Recognizing a mixed helical surface on phytoene synthase

The target is phytoene synthase from Pelagibacter sp., an enzyme of carotenoid synthesis. The chosen site poses a mixed chemical problem. Its helices present greasy side chains such as I17, L19, M23, F75 and I79, but charged residues (E9, K10, K147) and the tyrosines Y86, Y143 and Y153 lie among them. A binder must cover the greasy parts while giving the polar groups suitable partners.

The starting binder is a small helical protein that meets the site mainly through helix 1 and helix 4. Each mutation below is made on the running best, which is replaced only when a design is predicted to improve on it. All structures and effects on binding described here are calculated, not measured.

Target sequence: MAKILKVKEKYSLIGAINLGVAMQLTNIARDVIEDKKNKRFYINHDFNSIKKNIQMADKFYLYSLYSIRNIPIGFRFSILVARRIYRQIGYEILKEKNIHNYNKAGKIYVSKIKKCFQTFFSLIDFVQILCTKTKRQKNSNLYSIIKKKINLYERI

Starting binder sequence: SKELREAFEVLFRAVDGDVTKKEVEKMAKKLIKAIKFKSKKFKKKLEKEVKTMGLTKLSLMLAVLVIMAQMQQ

In silico complex, binder last:
Amino acid sequence: MAKILKVKEKYSLIGAINLGVAMQLTNIARDVIEDKKNKRFYINHDFNSIKKNIQMADKFYLYSLYSIRNIPIGFRFSILVARRIYRQIGYEILKEKNIHNYNKAGKIYVSKIKKCFQTFFSLIDFVQILCTKTKRQKNSNLYSIIKKKINLYERI
Amino acid sequence: SKELREAFEVLFRAVDGDVTKKEVEKMAKKLIKAIKFKSKKFKKKLEKEVKTMGLTKLSLMLAVLVIMAQMQQ
């Protein structure tokens, strides 16, 4: 027996989907070499493709933020922390600046110190989503596009 | 993983209102088994609670579980 979700809960689920897509795009950008070793070719092995993937992920991270306010308060902070830490992986990748440095870097990760800062900034996000309008949610079109065009779920 | 792919499909259907409590509960239990929890006590508590959750809470719990599972990739 199916039950129709209220609009508030629907936006929370859409927000979680956007965050999941963003995290998957980040993983694809981080793991090009490892995926190639396992014969998985989600994006081209060049820095422009990696950068575009991170830029796409940032759109999904942005669109997920305000939907998180509708998640029960007990989980809300943990999800905001996850969002910031995973987004930071993308920024660490961009610091390599070219494919040569990317190939030499080995495993790209977020340091414990940076994780602490991102956790603190997640407190700011927590307050921000209470004070900001949610009327500007622009997220449904992007996940429809991803669902149709990119094999994101096979990477998962 | 196959479990995460299945979970996303269930979440998409939940947004469209095309999902049952039983389907969401089954998927949540799969993810709880697949996730490495730091606390066995918390894992057992969560397994117990998903059985009694209504569809709305359970769908939100599944969304949280998807995010947790992705953090472990």
């Amino acid at each position: 027996m199916a039950k129709i979700l209220k609009v508030k809960e629907k936006y929370s689920l859409i927000g979680a989907i956007n965050l999941g897509v963003a995290m998957q795009l980040t993983n694809i950008a981080r793991d090009v070499i490892e995926d190639k070793k396992n014969k998985r070719f989600y994006i081209n092995h060049d820095f422009n493709s990696i950068k575009k993937n991170i830029q796409m992920a940032d759109k999904f991270y942005l669109y997920s933020l305000y939907s998180i306010r509708n998640i029960p308060i007990g989980f809300r902070f943990s999800i905001l922390v996850a969002r910031r830490i995973y987004r930071q992986i993308g920024y660490e990748i961009l610091k390599e600046k070219n494919i040569h440095n990317y190939n030499k870097a080995g495993k790209i990760y977020v340091s414990k110190i940076k994780k602490c800062f991102q956790t603190f900034f997640s407190l700011i996000d927590f307050v921000q989503i209470l004070c900001t309008k949610t009327k500007r949610q622009k997220n449904s079109n992007l996940y429809s596009i991803i669902k149709k065009k990119i094999n994101l779920y096979e990477r998962i | 993983s196959k479990e995460l792919r299945e979970a996303f499909e269930v979440l998409f259907r939940a947004v469209d209102g095309d999902v049952t409590k039983k389907e969401v509960e089954k998927m949540a239990k799969k993810l709880i088994k697949a996730i490495k929890f730091k606390s066995k006590k918390f894992k057992k508590k969560l397994e117990k609670e998903v059985k009694t959750m209504g569809l709305t809470k359970l769908s939100l719990m599944l969304a949280v579980l998807v995010i947790m599972a992705q953090m472990q990739q």

1. The first design carries L11Y. L11 lies in the binder's helix 1 and packs against the target's I17. Replacing it with tyrosine is predicted to weaken binding, so the starting design remains the running best. Y11 has no reliably placed contact in the model. Tyrosine is larger than leucine and carries a hydroxyl, and either feature may suit this greasy spot poorly.

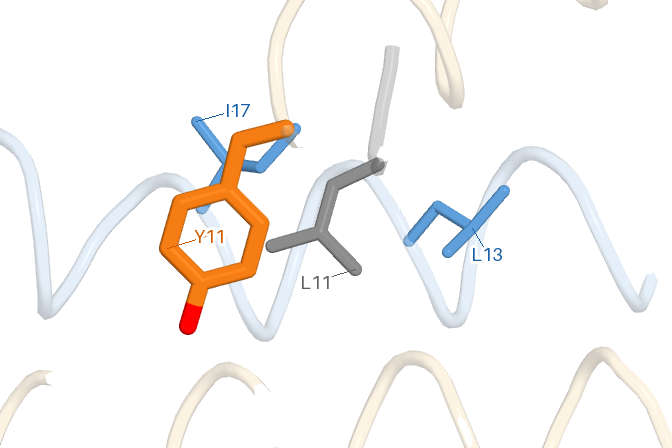
Close-up of L11Y, with the old side chain gray, the new one orange and the target's L13 and I17 blue. Each close-up shows one of several predicted models, with close polar atoms joined by dashes; the discussion ignores those that don't recur across predictions.

2. S1D changes the loop residue at the start of the binder, where the backbone of S1 hydrogen-bonds to the backbone of the target's I156. The predicted effect is neutral, and the running best stays. D1 makes no steady contact, and the binder's L4 and F12 lose their packing on I156 and Y153, respectively. Binder Q73 gains a hydrogen bond to the target's N27, which may offset part of that loss.

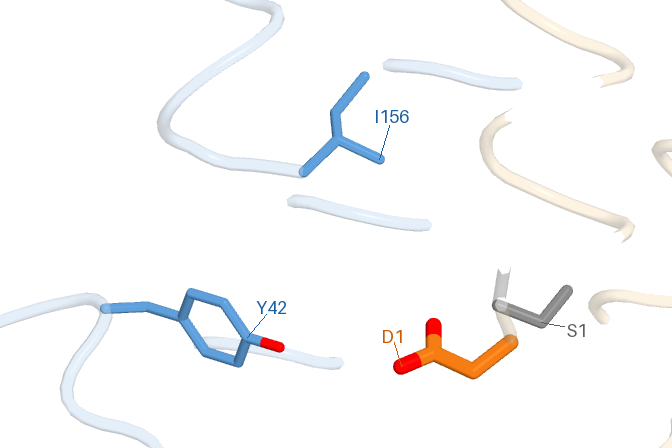
Close-up of S1D beside the target's Y42 and I156.

3. V15I adds one carbon near the end of helix 1. V15 packs against the target's K10, L13 and I14. The calculation neither favors nor disfavors the change, which is not carried forward. I15 keeps all three contacts and also reaches I17 and Y143. Why this wider contact brings no predicted gain is not clear from the model.

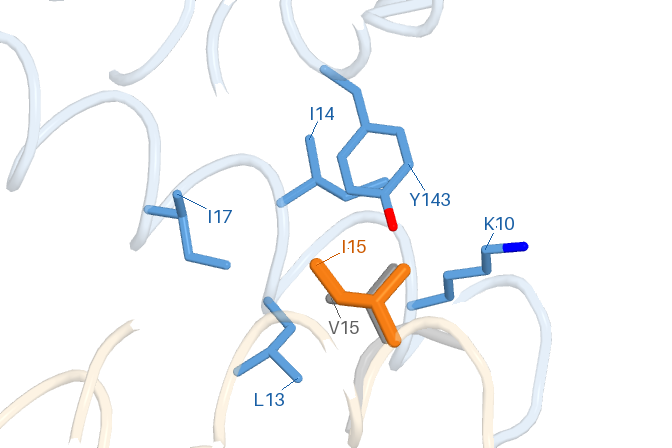
Close-up of V15I with the target's K10, L13, I14, I17 and Y143.

4. F8L swaps an aromatic side chain for a smaller aliphatic one in the middle of helix 1. F8 packs against the target's G20, Y153 and I156. The mutation is predicted to be harmful, and the running best keeps F8. L8 settles into no dependable contact. Leucine is still greasy, so the loss of size or of the aromatic ring is a more likely cause than polarity.

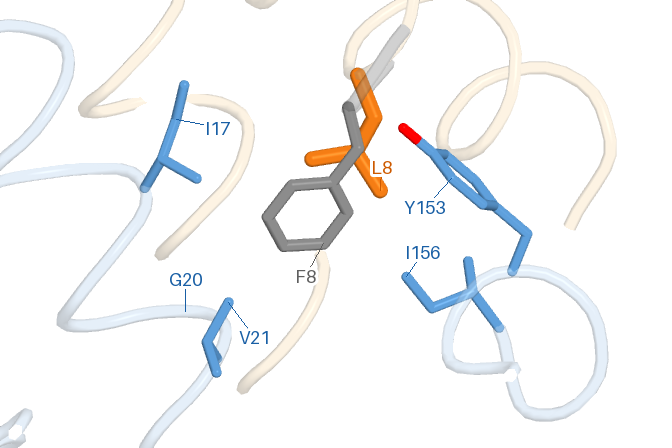
Close-up of F8L among the target's I17, G20, V21, Y153 and I156.

5. G17D places an acidic side chain in the loop after helix 1, where G17 only grazes the target's A2. This design is predicted to strengthen binding and becomes the running best. D17 forms a salt bridge with the target's K10, although the binder's V15 no longer packs on that lysine. The pairing of opposite charges is the likely source of the gain.

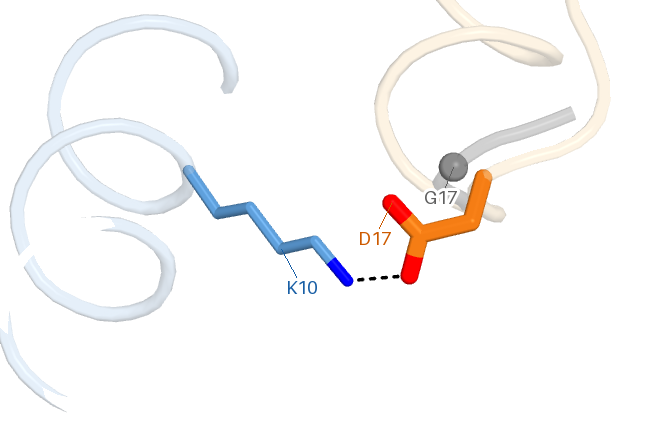
Close-up of G17D and the target's K10.

6. Q70F, in helix 4, replaces a polar side chain with an aromatic one. The side chain of Q70 hydrogen-bonds to the backbone of the target's G20 and packs on G20 and M23, while its own backbone hydrogen-bonds to Y86. The calculation disfavors the mutation, and Q70 stays. F70 packs on G20, M23, Q24 and I156, but both hydrogen bonds are gone, as are two neighboring contacts: R5 on Y153 and I67 on M23. The added greasy contact apparently does not repay the lost polar ones.

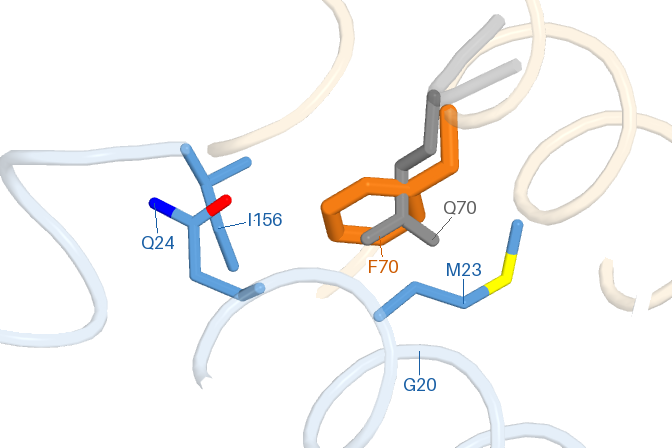
Close-up of Q70F with the target's G20, M23, Q24 and I156.

7. R5Q shortens a side chain near the start of helix 1 and removes its charge. R5 packs on the target's Y153. The predicted effect is negative, so the running best is unchanged. Q5 merely brushes E154, and the binder's L60 also loses its packing on L13. The missing contact with the tyrosine is a plausible reason.

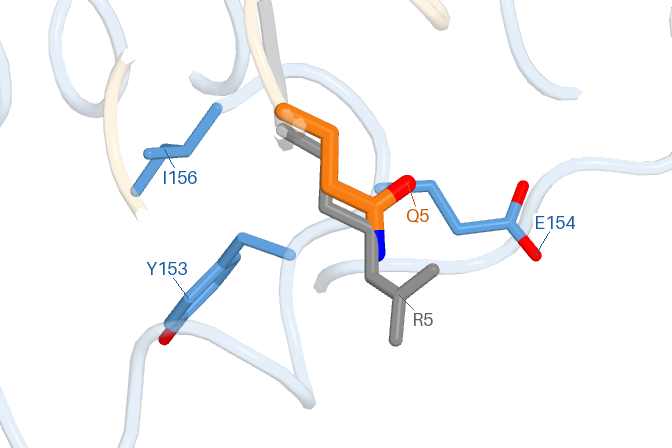
Close-up of R5Q beside the target's Y153, E154 and I156.

8. Q73I alters the last residue of the binder, a loop position where Q73 lightly touches the target's Q24, N27, R30, Y86 and I156. It is predicted to be harmless but no better, and Q73 is kept. The backbone of I73 hydrogen-bonds to R30. Contact with the target's L13 passes from the binder's L60 to its L11. With only light side-chain contacts to begin with, this position may have little to lose.

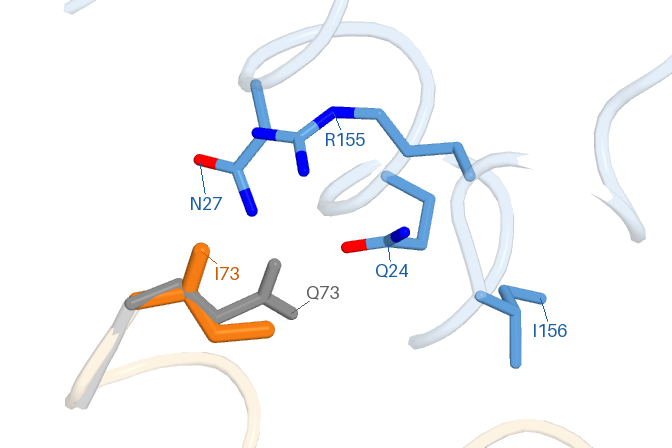
Close-up of Q73I near the target's Q24, N27, R155 and I156.

9. L11F returns to helix 1, where L11 packs on the target's I17, this time with an aromatic ring that has no hydroxyl. The design is predicted to bind less well than the running best, which retains L11. F11, like Y11 before it, finds no well-defined contact. Since both rings fail in the calculation, excess size is a likelier explanation than the hydroxyl.

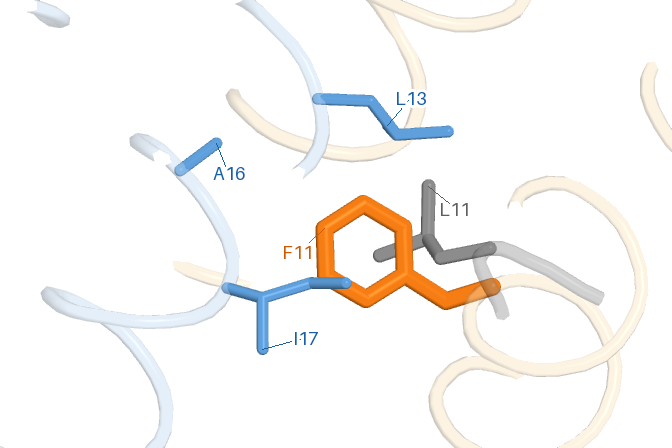
Close-up of L11F with the target's L13, A16 and I17.

10. F8M puts a long, flexible, greasy side chain in place of the ring at position 8. In the running best, F8 packs on the target's G20. The mutation is favored by the calculation, and M8 is carried forward. M8 packs on I17 and Y153, and the backbone of the binder's M71 gains a hydrogen bond to Y86. Because L8 was predicted to be harmful, greasiness alone is not enough; methionine's length and flexibility may help it reach its partners.

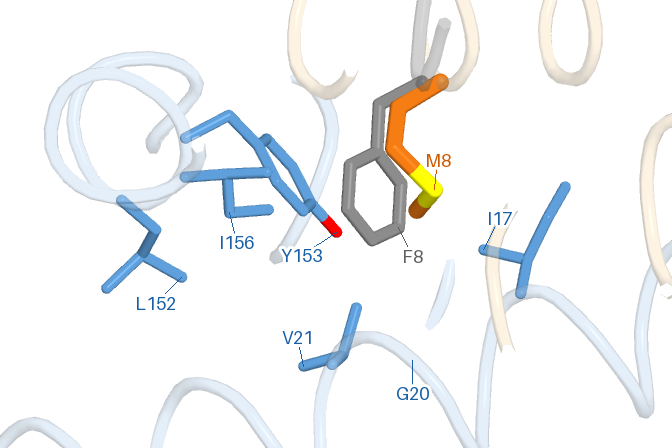
Close-up of F8M surrounded by the target's I17, G20, V21, L152, Y153 and I156.

11. L55F enlarges a side chain at the start of helix 4, where L55 only skims the target's L5. The predicted change in binding is negligible, and L55 stays. F55 packs on K3 and L5, and several other contacts appear: L11 on L13, S59 on L5, and a backbone-to-backbone hydrogen bond between the binder's V19 and K3. The contacts do not explain why these additions bring no predicted benefit.

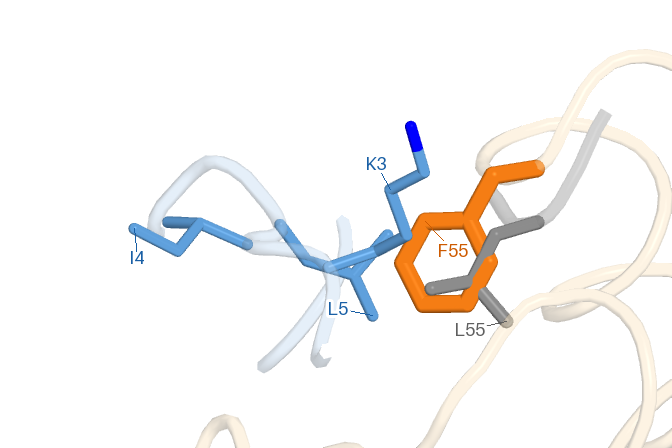
Close-up of L55F against the target's K3, I4 and L5.

12. L60Y introduces a ring and a hydroxyl in helix 4. L60 makes slight contact with the target's E9, S12, L13 and P72. This design is predicted to match the running best, not surpass it, so L60 remains. The side chain of Y60 hydrogen-bonds to the backbone of E9 and packs on S12, L13 and N70, while the binder's T56 gains a hydrogen bond to E9. The M71 backbone, however, loses its hydrogen bond to Y86, a possible counterweight.

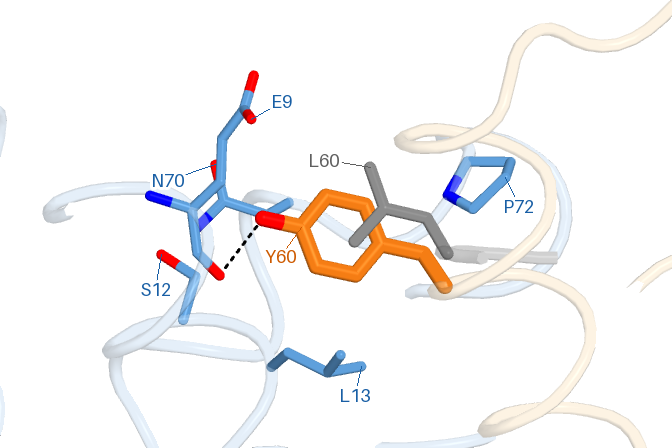
Close-up of L60Y with the target's E9, S12, L13, N70 and P72.

13. R5E reverses the charge at position 5. R5 now packs on the target's Y153 and E154 and forms a salt bridge with E154. The mutation is predicted to leave binding essentially unchanged, and R5 is retained. E5 gives up the salt bridge but still packs on Y153, and the binder's M71 gains packing on M23. Keeping the tyrosine contact, which Q5 lost, may explain why this change is tolerated.

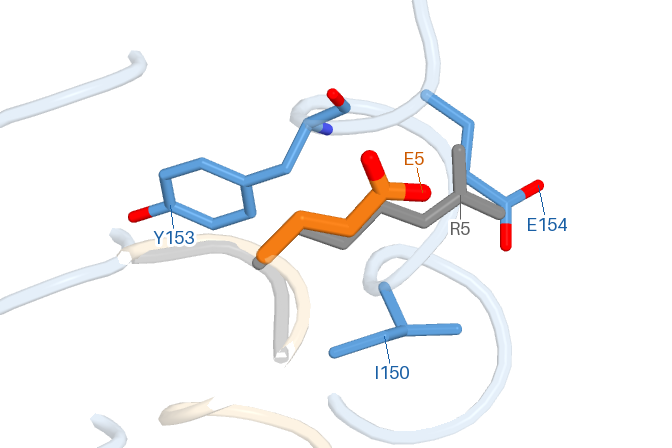
Close-up of R5E near the target's I150, Y153 and E154.

14. D17G restores the original glycine in the loop after helix 1, removing the side chain that forms a salt bridge with the target's K10. It is predicted to weaken binding, and D17 stays in the running best. G17 touches A2, K3 and I4 only faintly; a new contact between the binder's L60 and S12 does not make up the difference. Together with G17D, this result supports a useful role for the negative charge.

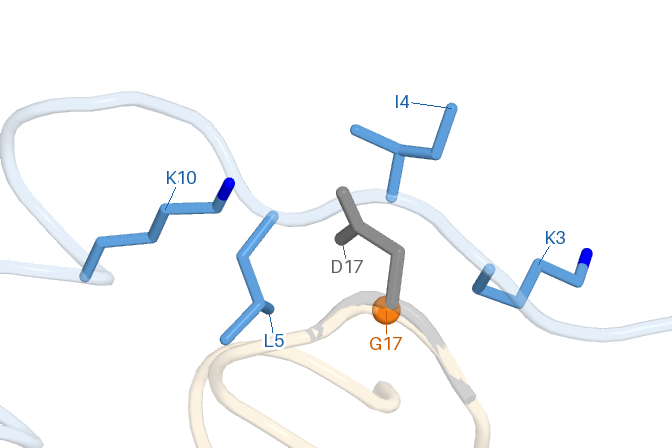
Close-up of D17G with the target's K3, I4, L5 and K10.

15. F12N exchanges a large ring in helix 1 for a small polar side chain. F12 packs widely, on the target's I17, Y143, I146, K147 and I150. Even so, the predicted effect is positive, and N12 enters the running best. N12 hydrogen-bonds to N141 and still packs on Y143. A polar partner for the target's asparagine may be worth more here than broad greasy contact.

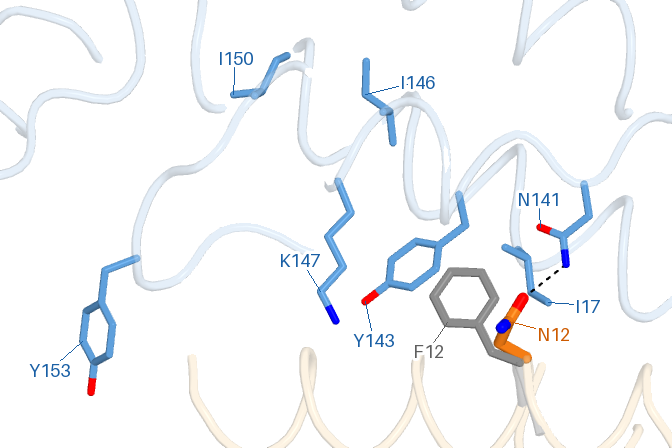
Close-up of F12N amid the target's I17, N141, Y143, I146, K147, I150 and Y153.

16. R5G removes the whole side chain at position 5. In the current running best, R5 has only faint contact with the target's R155 and I156. The design is predicted to bind better still, and G5 is carried forward. G5 lightly touches Y143, Y153 and I156. Elsewhere, N12 gains a hydrogen bond to S144, M71 packs on M23, and the Q73 backbone hydrogen-bonds to R30. Removing a positive charge near the target's R155 may contribute.

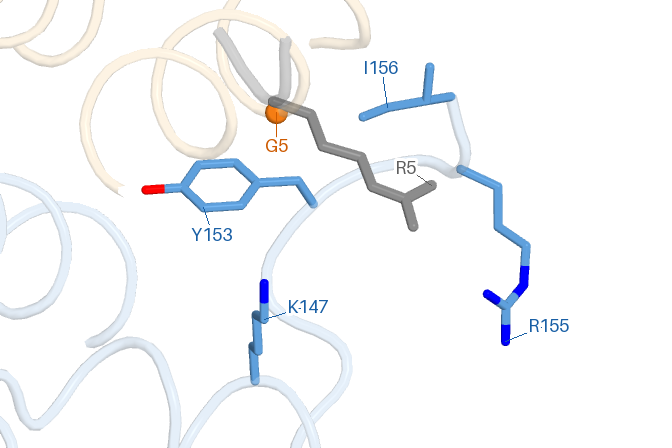
Close-up of R5G and the target's K147, Y153, R155 and I156.

17. T56K lengthens a helix 4 side chain and gives it a positive charge. T56 packs on the target's L5 and E9. The calculation finds no meaningful difference, so T56 is kept. K56 packs on the same two residues, and no salt bridge with E9 appears, which fits the flat result.

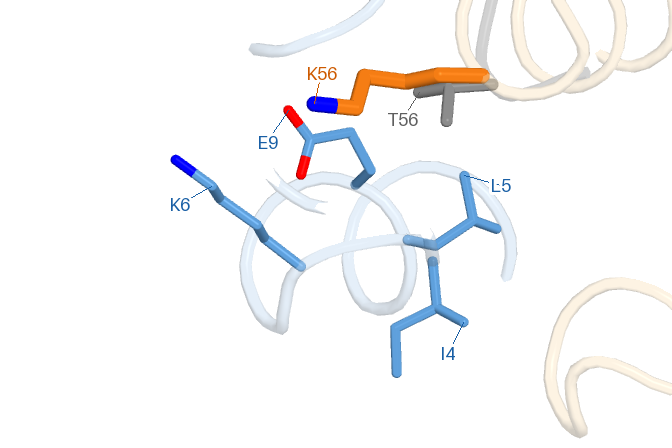
Close-up of T56K with the target's I4, L5, K6 and E9.

18. M71Q makes a greasy helix 4 position polar. M71 packs on the target's M23, A82 and Y86, and its backbone hydrogen-bonds to Y86. The mutation is predicted to be neutral, leaving M71 in place. Q71 preserves all of these contacts, and the backbone of the binder's V15 gains a hydrogen bond to K10. The similar length of the two side chains may account for the tolerance.

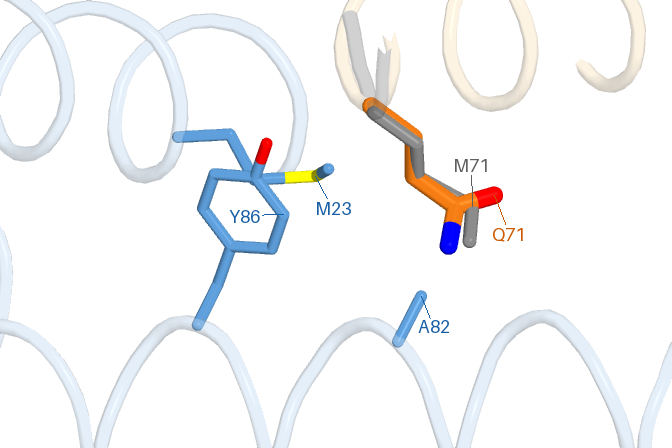
Close-up of M71Q beside the target's M23, A82 and Y86.

The overall best design is therefore the one carrying R5G/F8M/F12N/G17D, predicted to bind far better than the starting binder.

Final binder sequence: SKELGEAMEVLNRAVDDDVTKKEVEKMAKKLIKAIKFKSKKFKKKLEKEVKTMGLTKLSLMLAVLVIMAQMQQ

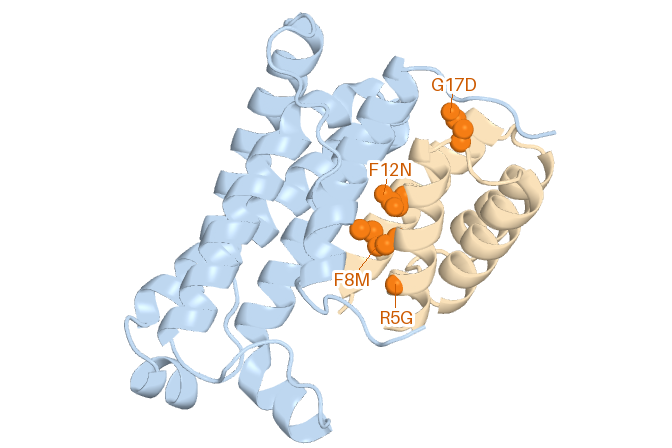
The whole final complex, with the target pale blue, the binder pale orange and the side chains that differ from the start shown as orange spheres.

What this target wants, as far as the predictions go, is a greasy core with well-placed polar contacts around it. In helix 1, position 11 favors leucine against I17, and both aromatic rings tried there are disfavored. Position 8 favors methionine over phenylalanine, and leucine fares worse than phenylalanine. Position 12 favors asparagine, which can hydrogen-bond to N141 and S144. The binder's own E9, never varied, pairs with K147 and Y143 in the final model.

In the loop that follows, position 17 calls for an acidic side chain facing K10, the lesson best supported here because it was tested in both directions. In helix 4, the untested M61, V64 and I67 cover F75, I79 and neighboring greasy residues. Q70 should keep its polar side chain, since the one aromatic replacement tried is disfavored.

Position 5 is less certain: glycine is favored, but it was tried only after the changes at 8, 12 and 17, so it may depend on them. Positions 1, 15, 55, 56, 60, 71 and 73 tolerate the single substitution tried at each, without predicted gain. The main things to avoid are oversized rings at position 11, loss of the acid at 17, and the assumption that more contacts must mean stronger binding.